The starting design was a 75-residue, three-helix minibinder against a GNAT family acetyltransferase from Haloferacales. Every structure and outcome here came from a model's prediction, not from an experiment.

Target sequence: MPALWRLTRTETARRVYDALKARGLTATQMDEYVADAAAADTDRDPPSGVEIRALDPAETRRFEGRYDAFSELRDDETAVCAFDAESGGRDGEGGENGEVADSDLVGYLFLGDPGLTYHVHPLEADVTFPGGYVRRVFVAPEARNRGVATALVSRAVAVAGERGAETVHALVARDNRPSQWTFESVSFRVACTRAYYRVGPWRRRRVKPRS

Starting binder: MTREEILEEIFDLFEEASDKVLEKLKKDYDENGKELSGSRLFQYSSMAEMAKLMKLPDDKLEEEYQKMKKEVKEM

Backbone model:
């Protein structure tokens, strides 16, 4: 067993990874992040020039040509969207009633209401969350490193709380440090680790509570 | 202990070791900008070792479990 945890630092690590994956081995661990909807640190202001809006699915059809993910937005979800007037190149008015242009869209996430069930492909499992559920967090490369992702998540928690949710949940892969950072910055904590293991025909799903 | 009980304990030990490895890799990423791809490699390498363990007869599997238990405790 000492060799297992020492493999993490070698150049050959990638070649071993590719070979194991080709042999039908699967090992997925995702951490479930949870925040209390009433937590003070979950309502962060967006960066200057950025506006965040919660939109119904019908209002997001115009984004599908630009961002494929919107074709997967469920009818029972809300899209929390970030618009940046500077990034969109708007020189004049934003529209008659302060509407944002489609080209201003620089980030989004999808928010599900409490009690919805999702099929989580990396876990090959259906998961039902007792609170709000945040998925598909994205920020366009030109808008990254400005706090847009944390503002989106913060707004999602606020929206969920306004709608009566007590908690908000997210699933983050253990190899996705930027996503882990985002939820940590909005005071989410890891409530459990969900895992899926496959070796040929043998399969196991596990849930390990945290703290 | 049944064979299934031993295997579940082995998964507990693997997950405990995975947590310790992940914290080291997060620190490396935060300090040095290294990717977390090592966490995924550790997970797959552990599955390769599990595949070998699953072929062992019960007495040998229990022996390996006890060795693993001691090793993870010492991490």
């Amino acid at each position: 067993m000492p060799a297992l945890w020492r493999l993490t630092r070698t150049e050959t690590a990638r070649r071993v990874y590719d070979a194991l994956k080709a042999r039908g081995l699967t090992a997925t661990q995702m951490d479930e992040y949870v925040a209390d909807a009433a937590a003070a640190d979950t309502d962060r202001d967006p960066p200057s020039g950025v506006e965040i809006r919660a939109l119904d699915p019908a209002e997001t059809r115009r984004f599908e040509g630009r961002y494929d993910a919107f074709s997967e937005l469920r009818d029972d979800e809300t899209a929390v969207c970030a618009f940046d007037a500077e990034s969109g190149g708007r020189d004049g008015e934003g529209g008659e009633n302060g509407e944002v242009a489609d080209s201003d869209l620089v980030g989004y996430l999808f928010l599900g209401d409490p009690g919805l069930t999702y099929h989580v492909h990396p876990l090959e499992a259906d998961v039902t969350f007792p609170g709000g559920y945040v998925r598909r967090v994205f920020v366009a490369p030109e808008a990254r490193n400005r706090g847009v992702a944390t503002a989106l998540v913060s707004r999602a928690v606020a929206v969920a709380g306004e709608r009566g949710a007590e908690t908000v949940h997210a699933l983050v892969a253990r190899d996705n440090r930027p996503s882990q950072w985002t939820f940590e910055s909005v005071s989410f904590r890891v409530a459990c680790t969900r895992a899926y293991y496959r070796v040929g025909p043998w399969r196991r799903r596990r849930v390990k509570p945290r703290s | 202990m049944t064979r299934e009980e031993i295997l579940e304990e082995i998964f507990d030990l693997f997950e405990e070791a995975s947590d310790k490895v992940l914290e080291k890799l997060k620190k490396d990423y935060d300090e040095n900008g290294k990717e977390l791809s090592g966490s995924r490699l550790f997970q797959y390498s552990s599955m390769a070792e599990m595949a070998k363990l699953m072929k062992l007869p019960d007495d040998k599997l229990e022996e390996e479990y006890q060795k693993m238990k001691k090793e993870v405790k010492e991490m």

Helix 1 laid acidic side chains along the target's Arg174, Arg204, Arg206 and Lys208, while helix 2 covered a more hydrophobic surface around target Tyr17, Leu20 and Val199. Each candidate was built on, and compared with, the best design so far, called the template. Residues belong to the binder unless marked as the target's.

## Candidate 1: Ala48→Asp and Glu49→Leu

In helix 2, Ala48 grazed target Leu20 and Leu25, and Glu49 rested on target Leu4. With both replaced, the complex was predicted to form about as readily. The pose shifted, but Leu49 still met target Leu4 and Asp48 stayed peripheral. Neither was kept.

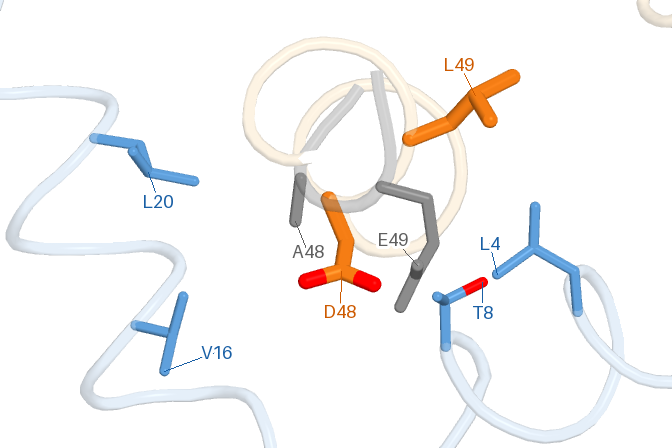
Ala48→Asp and Glu49→Leu, with old side chains gray, new ones orange, and target Leu4, Thr8, Val16 and Leu20 blue. Only one of the repeated predictions is pictured each time, with dashes for its possible hydrogen bonds; the discussion ignores those that don't recur across predictions.

## Candidate 2: Glu71→Tyr

Glu71 in helix 3 only brushed target Met1, Pro2 and Trp5. The predicted change in binding was negligible. Tyrosine settled against target Met1 and Trp5, but Phe42 left target Leu4, possibly cancelling any benefit.

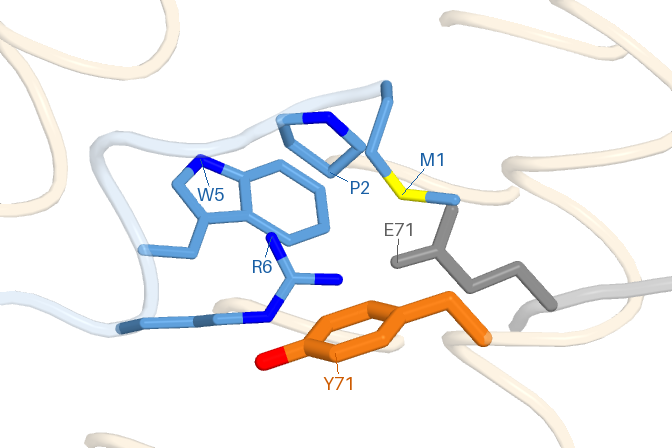
Glu71→Tyr beside target Met1, Pro2 and Trp5.

## Candidate 3: Leu25→Gln and Ser39→Phe

Leu25 in helix 1 lay against target Thr8, and Ser39 in helix 2 hardly reached target Arg174. The model estimated that the pair boosted binding, and this became the template. Gln25 had no lasting contact, whereas Phe39 covered target Arg174 and Asp175. Better reach to that loop is a plausible reason, though neither replacement was made alone.

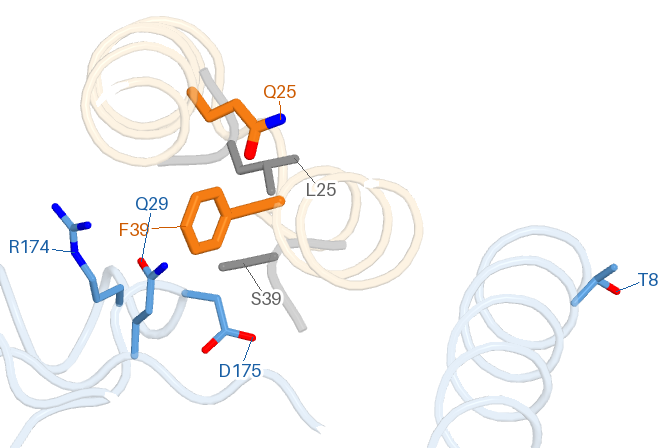
Ser39→Phe and Leu25→Gln with target Thr8, Arg174 and Asp175.

## Candidate 4: Phe39→Gln

The ring covering target Arg174 and Asp175 gave way to an amide. Computed affinity stayed level with the template, which kept Phe39. Glutamine reached the same residues, suggesting that this position did not need an aromatic group.

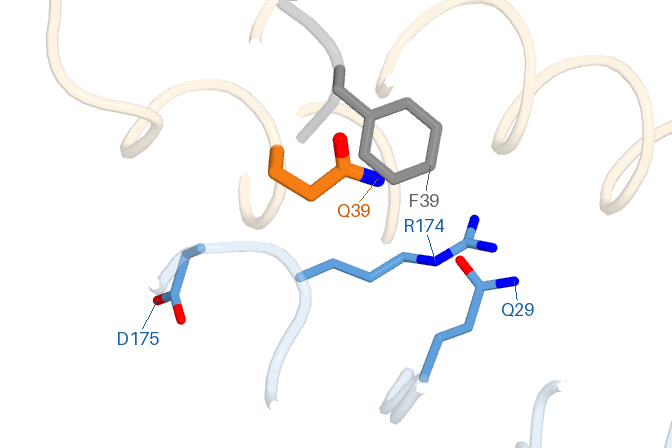
Phe39→Gln beside target Arg174 and Asp175.

## Candidate 5: Phe14→His

Phe14 in helix 1 leaned on target Tyr197. With histidine there, the modelled complex formed about as readily. The smaller, more polar ring held that contact, so either flat side chain apparently served.

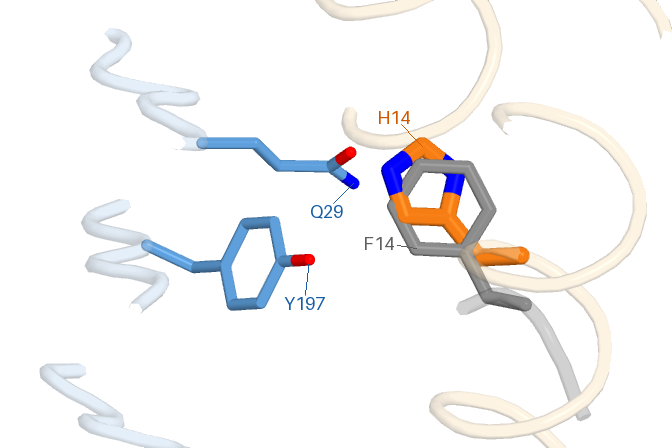
Phe14→His with target Gln29 and Tyr197.

## Candidate 6: Glu8→Trp and Ser18→Glu

In helix 1, Glu8 formed salt bridges with target Arg204 and Arg206, and Ser18 hydrogen-bonded to target Gln29. Predicted binding decreased. Glu18 kept the hydrogen bond, but Trp8 merely lay against target Arg204, the pose moved, and Phe11 came away from target Trp202 and Arg206. Lost charge pairing may explain the result, although Glu18 could have contributed.

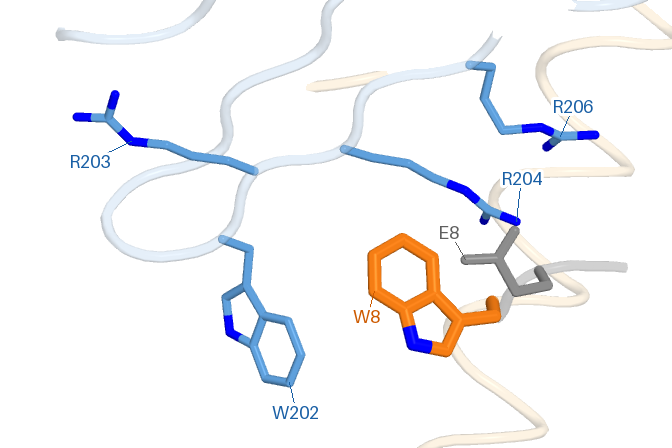
Glu8→Trp near target Trp202, Arg204 and Arg206.

## Candidate 7: Glu15→Asp

Glu15, midway along helix 1, lay against target Tyr197 and Arg206, hydrogen-bonding to the first and pairing with the second's charge. The model estimated that shortening it diminished binding. Aspartate preserved the polar interactions but lost the packing, so glutamate's extra methylene probably mattered.

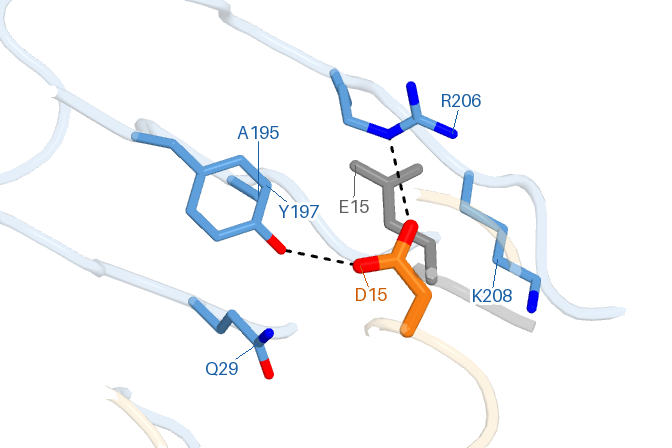
Glu15→Asp with target Tyr197, Arg206 and Lys208.

## Candidate 8: Ser18→Asp and Leu22→Asp

Ser18 hydrogen-bonded to target Gln29, and Leu22, a turn further along, rested on target Arg174. Computed affinity fell far below the template's. Asp18 kept its hydrogen bond, and Asp22 gained a salt bridge to target Arg174 but sat close to target Asp31. Phe14's packing and Glu15's hydrogen bond with target Tyr197 disappeared. Those losses and repulsion between the acids likely outweighed the new bridge.

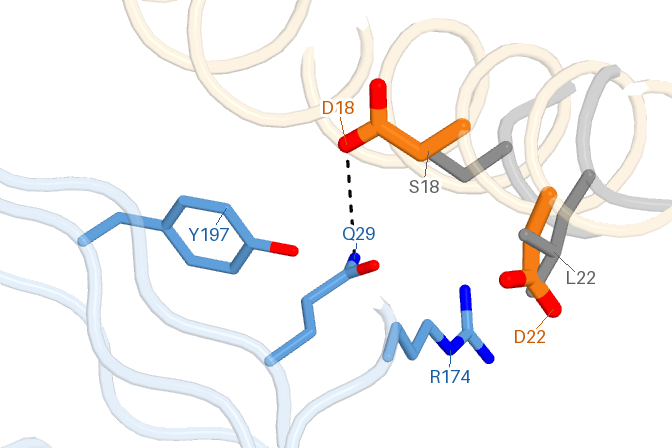
Ser18→Asp and Leu22→Asp with target Gln29, Arg174 and Tyr197.

## Candidate 9: Leu7→Met and Leu53→Ala

Neither Leu7 in helix 1 nor Leu53 in helix 2 touched the target consistently. After both replacements, the complex was expected to form about as readily. The new side chains also stayed off the interface, which probably explains the tolerance.

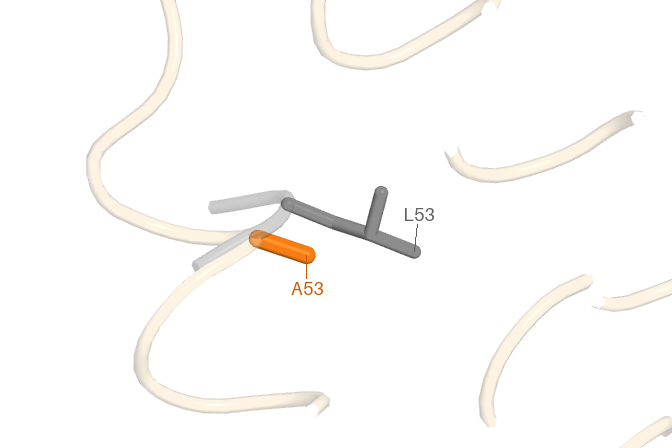
Leu53→Ala, with no target residue near enough to draw.

## Candidate 10: Glu35→Tyr

Glu35, in the loop after helix 1, had no regular partner on the target. Predicted binding was essentially unchanged. Tyrosine only skimmed target Asp175, while Leu36 lost its hold on target Asp175 and Arg177, hinting that this binder loop could rearrange cheaply.

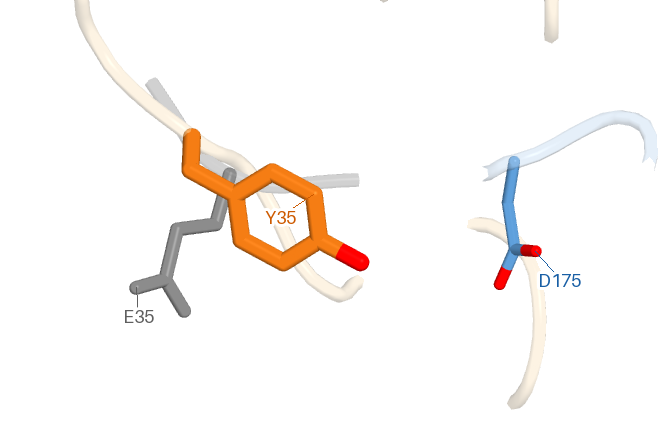
Glu35→Tyr near target Asp175, with the old binder overlaid on the new pose.

## Candidate 11: Phe11→Leu

Phe11 in helix 1 sat among target Tyr197, Trp202 and Arg206. The model estimated that leucine strengthened binding, and it joined the template. Leu11 held those contacts and also met target Arg204, while Glu8 gained a backbone hydrogen bond with target Arg206. The smaller side chain probably let the helix seat better against the target's strands.

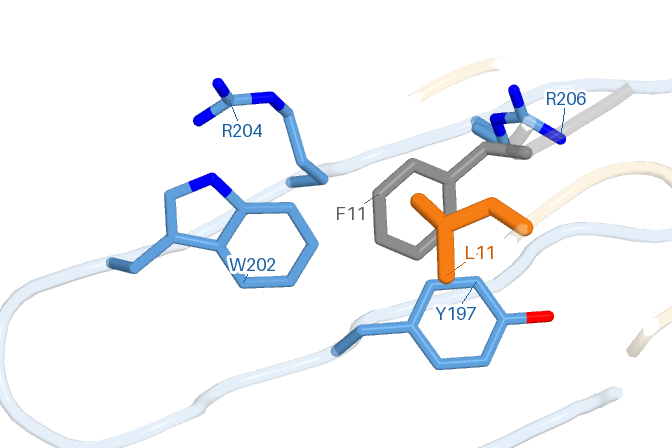
Phe11→Leu among target Tyr197, Trp202, Arg204 and Arg206.

## Candidate 12: Leu11→Trp

Leu11 touched target Tyr197, Trp202, Arg204 and Arg206. With tryptophan, computed affinity declined steeply from the template. Trp11 kept only the aromatic partners, Glu8's backbone hydrogen bond vanished, and Met47 and Met50 left target Val199. Leucine ranking above phenylalanine, with tryptophan poorly tolerated, suggested limited room here.

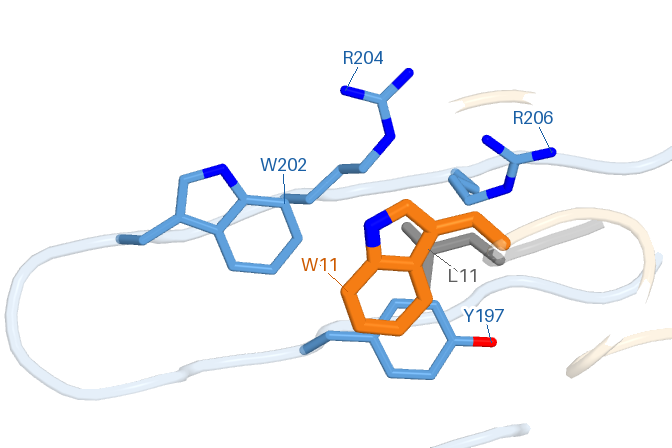
Leu11→Trp among target Tyr197, Trp202, Arg204 and Arg206.

## Candidate 13: Tyr44→Phe

Tyr44 in helix 2 nestled among target Tyr17, Leu20, Lys21, Leu25 and Thr26. Without its hydroxyl, the complex was predicted to form about as readily. Phenylalanine retained all but target Lys21, so the ring seemed to do most of the work.

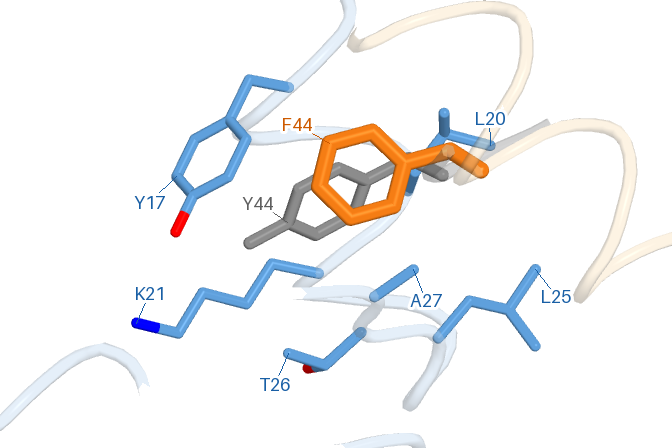
Tyr44→Phe with target Tyr17, Leu20, Lys21 and Leu25.

## Candidate 14: Leu41→Ala and Glu49→Phe

In the template's helix 2, Leu41 met target Tyr17, and Glu49 met target Met1 and Leu4. No clear change in binding was predicted. Ala41 touched target Ala13 and Phe49 touched target Leu4. Either both positions were permissive or their effects cancelled.

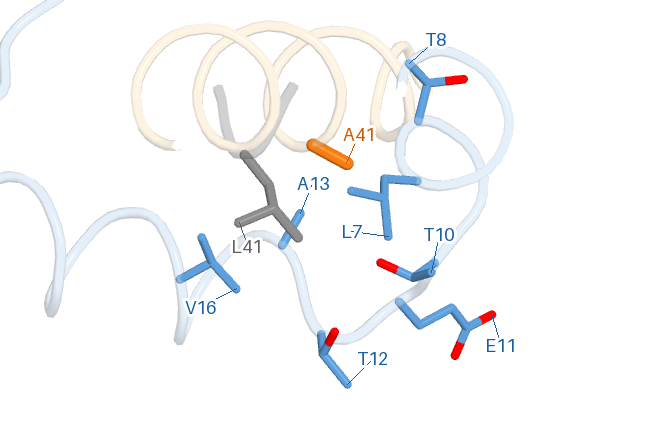
Leu41→Ala near target Thr8, Ala13 and Val16.

## Candidate 15: Ser18→Asp and Leu41→Lys

Ser18 still hydrogen-bonded to target Gln29, and Leu41 lay on target Tyr17. The model estimated that this pair left binding about the same. Asp18 kept the bond, while Lys41 found no stable partner. Tolerance of Asp18 here pointed to Asp22 as the likelier problem in candidate 8, although the templates differed.

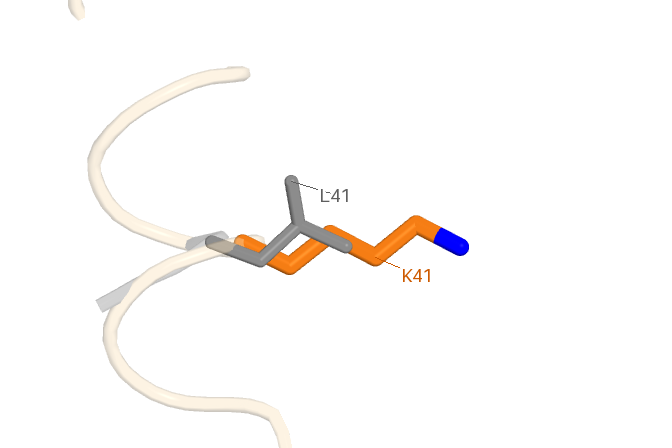
Leu41→Lys, with the old binder overlaid on the new pose and no target residue near enough to draw.

## Candidate 16: Ser18→Phe and Gln25→Leu

Ser18's partner was target Gln29, while Gln25 had none. Computed affinity improved over the template, and both replacements were kept. Phe18 took over from Phe14 on target Tyr197, Phe14 met target Met1, and Gln43 hydrogen-bonded to target Gln29. Leu25 made no lasting target contact. The new aromatic packing may have helped, but leucine could also have steadied the helix, and their effects were not separated.

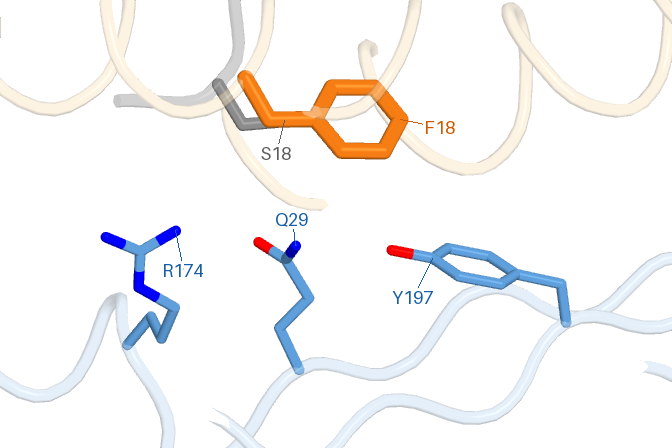
Ser18→Phe with target Gln29, Arg174 and Tyr197.

## The best design and what the target wants

Candidate 16 ranked highest, with a confidently modelled interface and predicted binding far better than the start's. It differed from the start by Phe11→Leu, Ser18→Phe and Ser39→Phe.

Final binder: MTREEILEEILDLFEEAFDKVLEKLKKDYDENGKELSGFRLFQYSSMAEMAKLMKLPDDKLEEEYQKMKKEVKEM

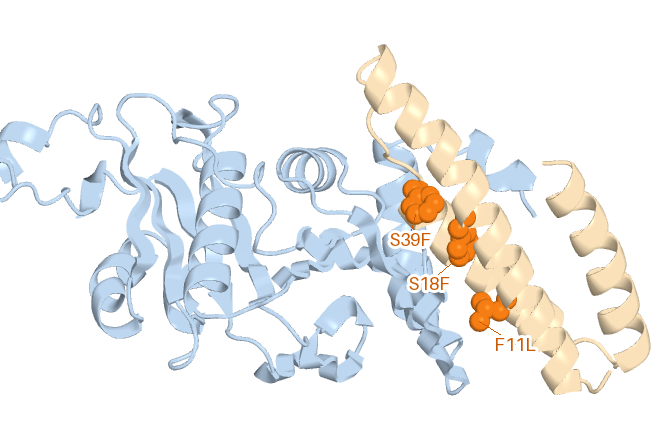
The final complex, with the target pale blue, the binder pale orange, and side chains that differ from the start as orange spheres.

The predictions favored an acidic face on helix 1, with Glu8, Asp12, Glu15 and Asp19 meeting the target's basic residues, and glutamate preferred to aspartate at 15. Around target Tyr197, they favored a compact leucine at 11 and, in combination with Leu25, phenylalanine at 18. On helix 2, the preferred designs had phenylalanine or glutamine at 39 reaching target Asp175, an aromatic ring at 44, and methionines near target Val199, although those methionines were never varied.

Positions 7, 14, 35, 41, 48, 49, 53 and 71 tolerated the replacements tried. The predictions argued against tryptophan at 11 and, less certainly because the replacements came in pairs, against trading Glu8 for a bulky neutral residue or placing an acid at 22 beside target Asp31.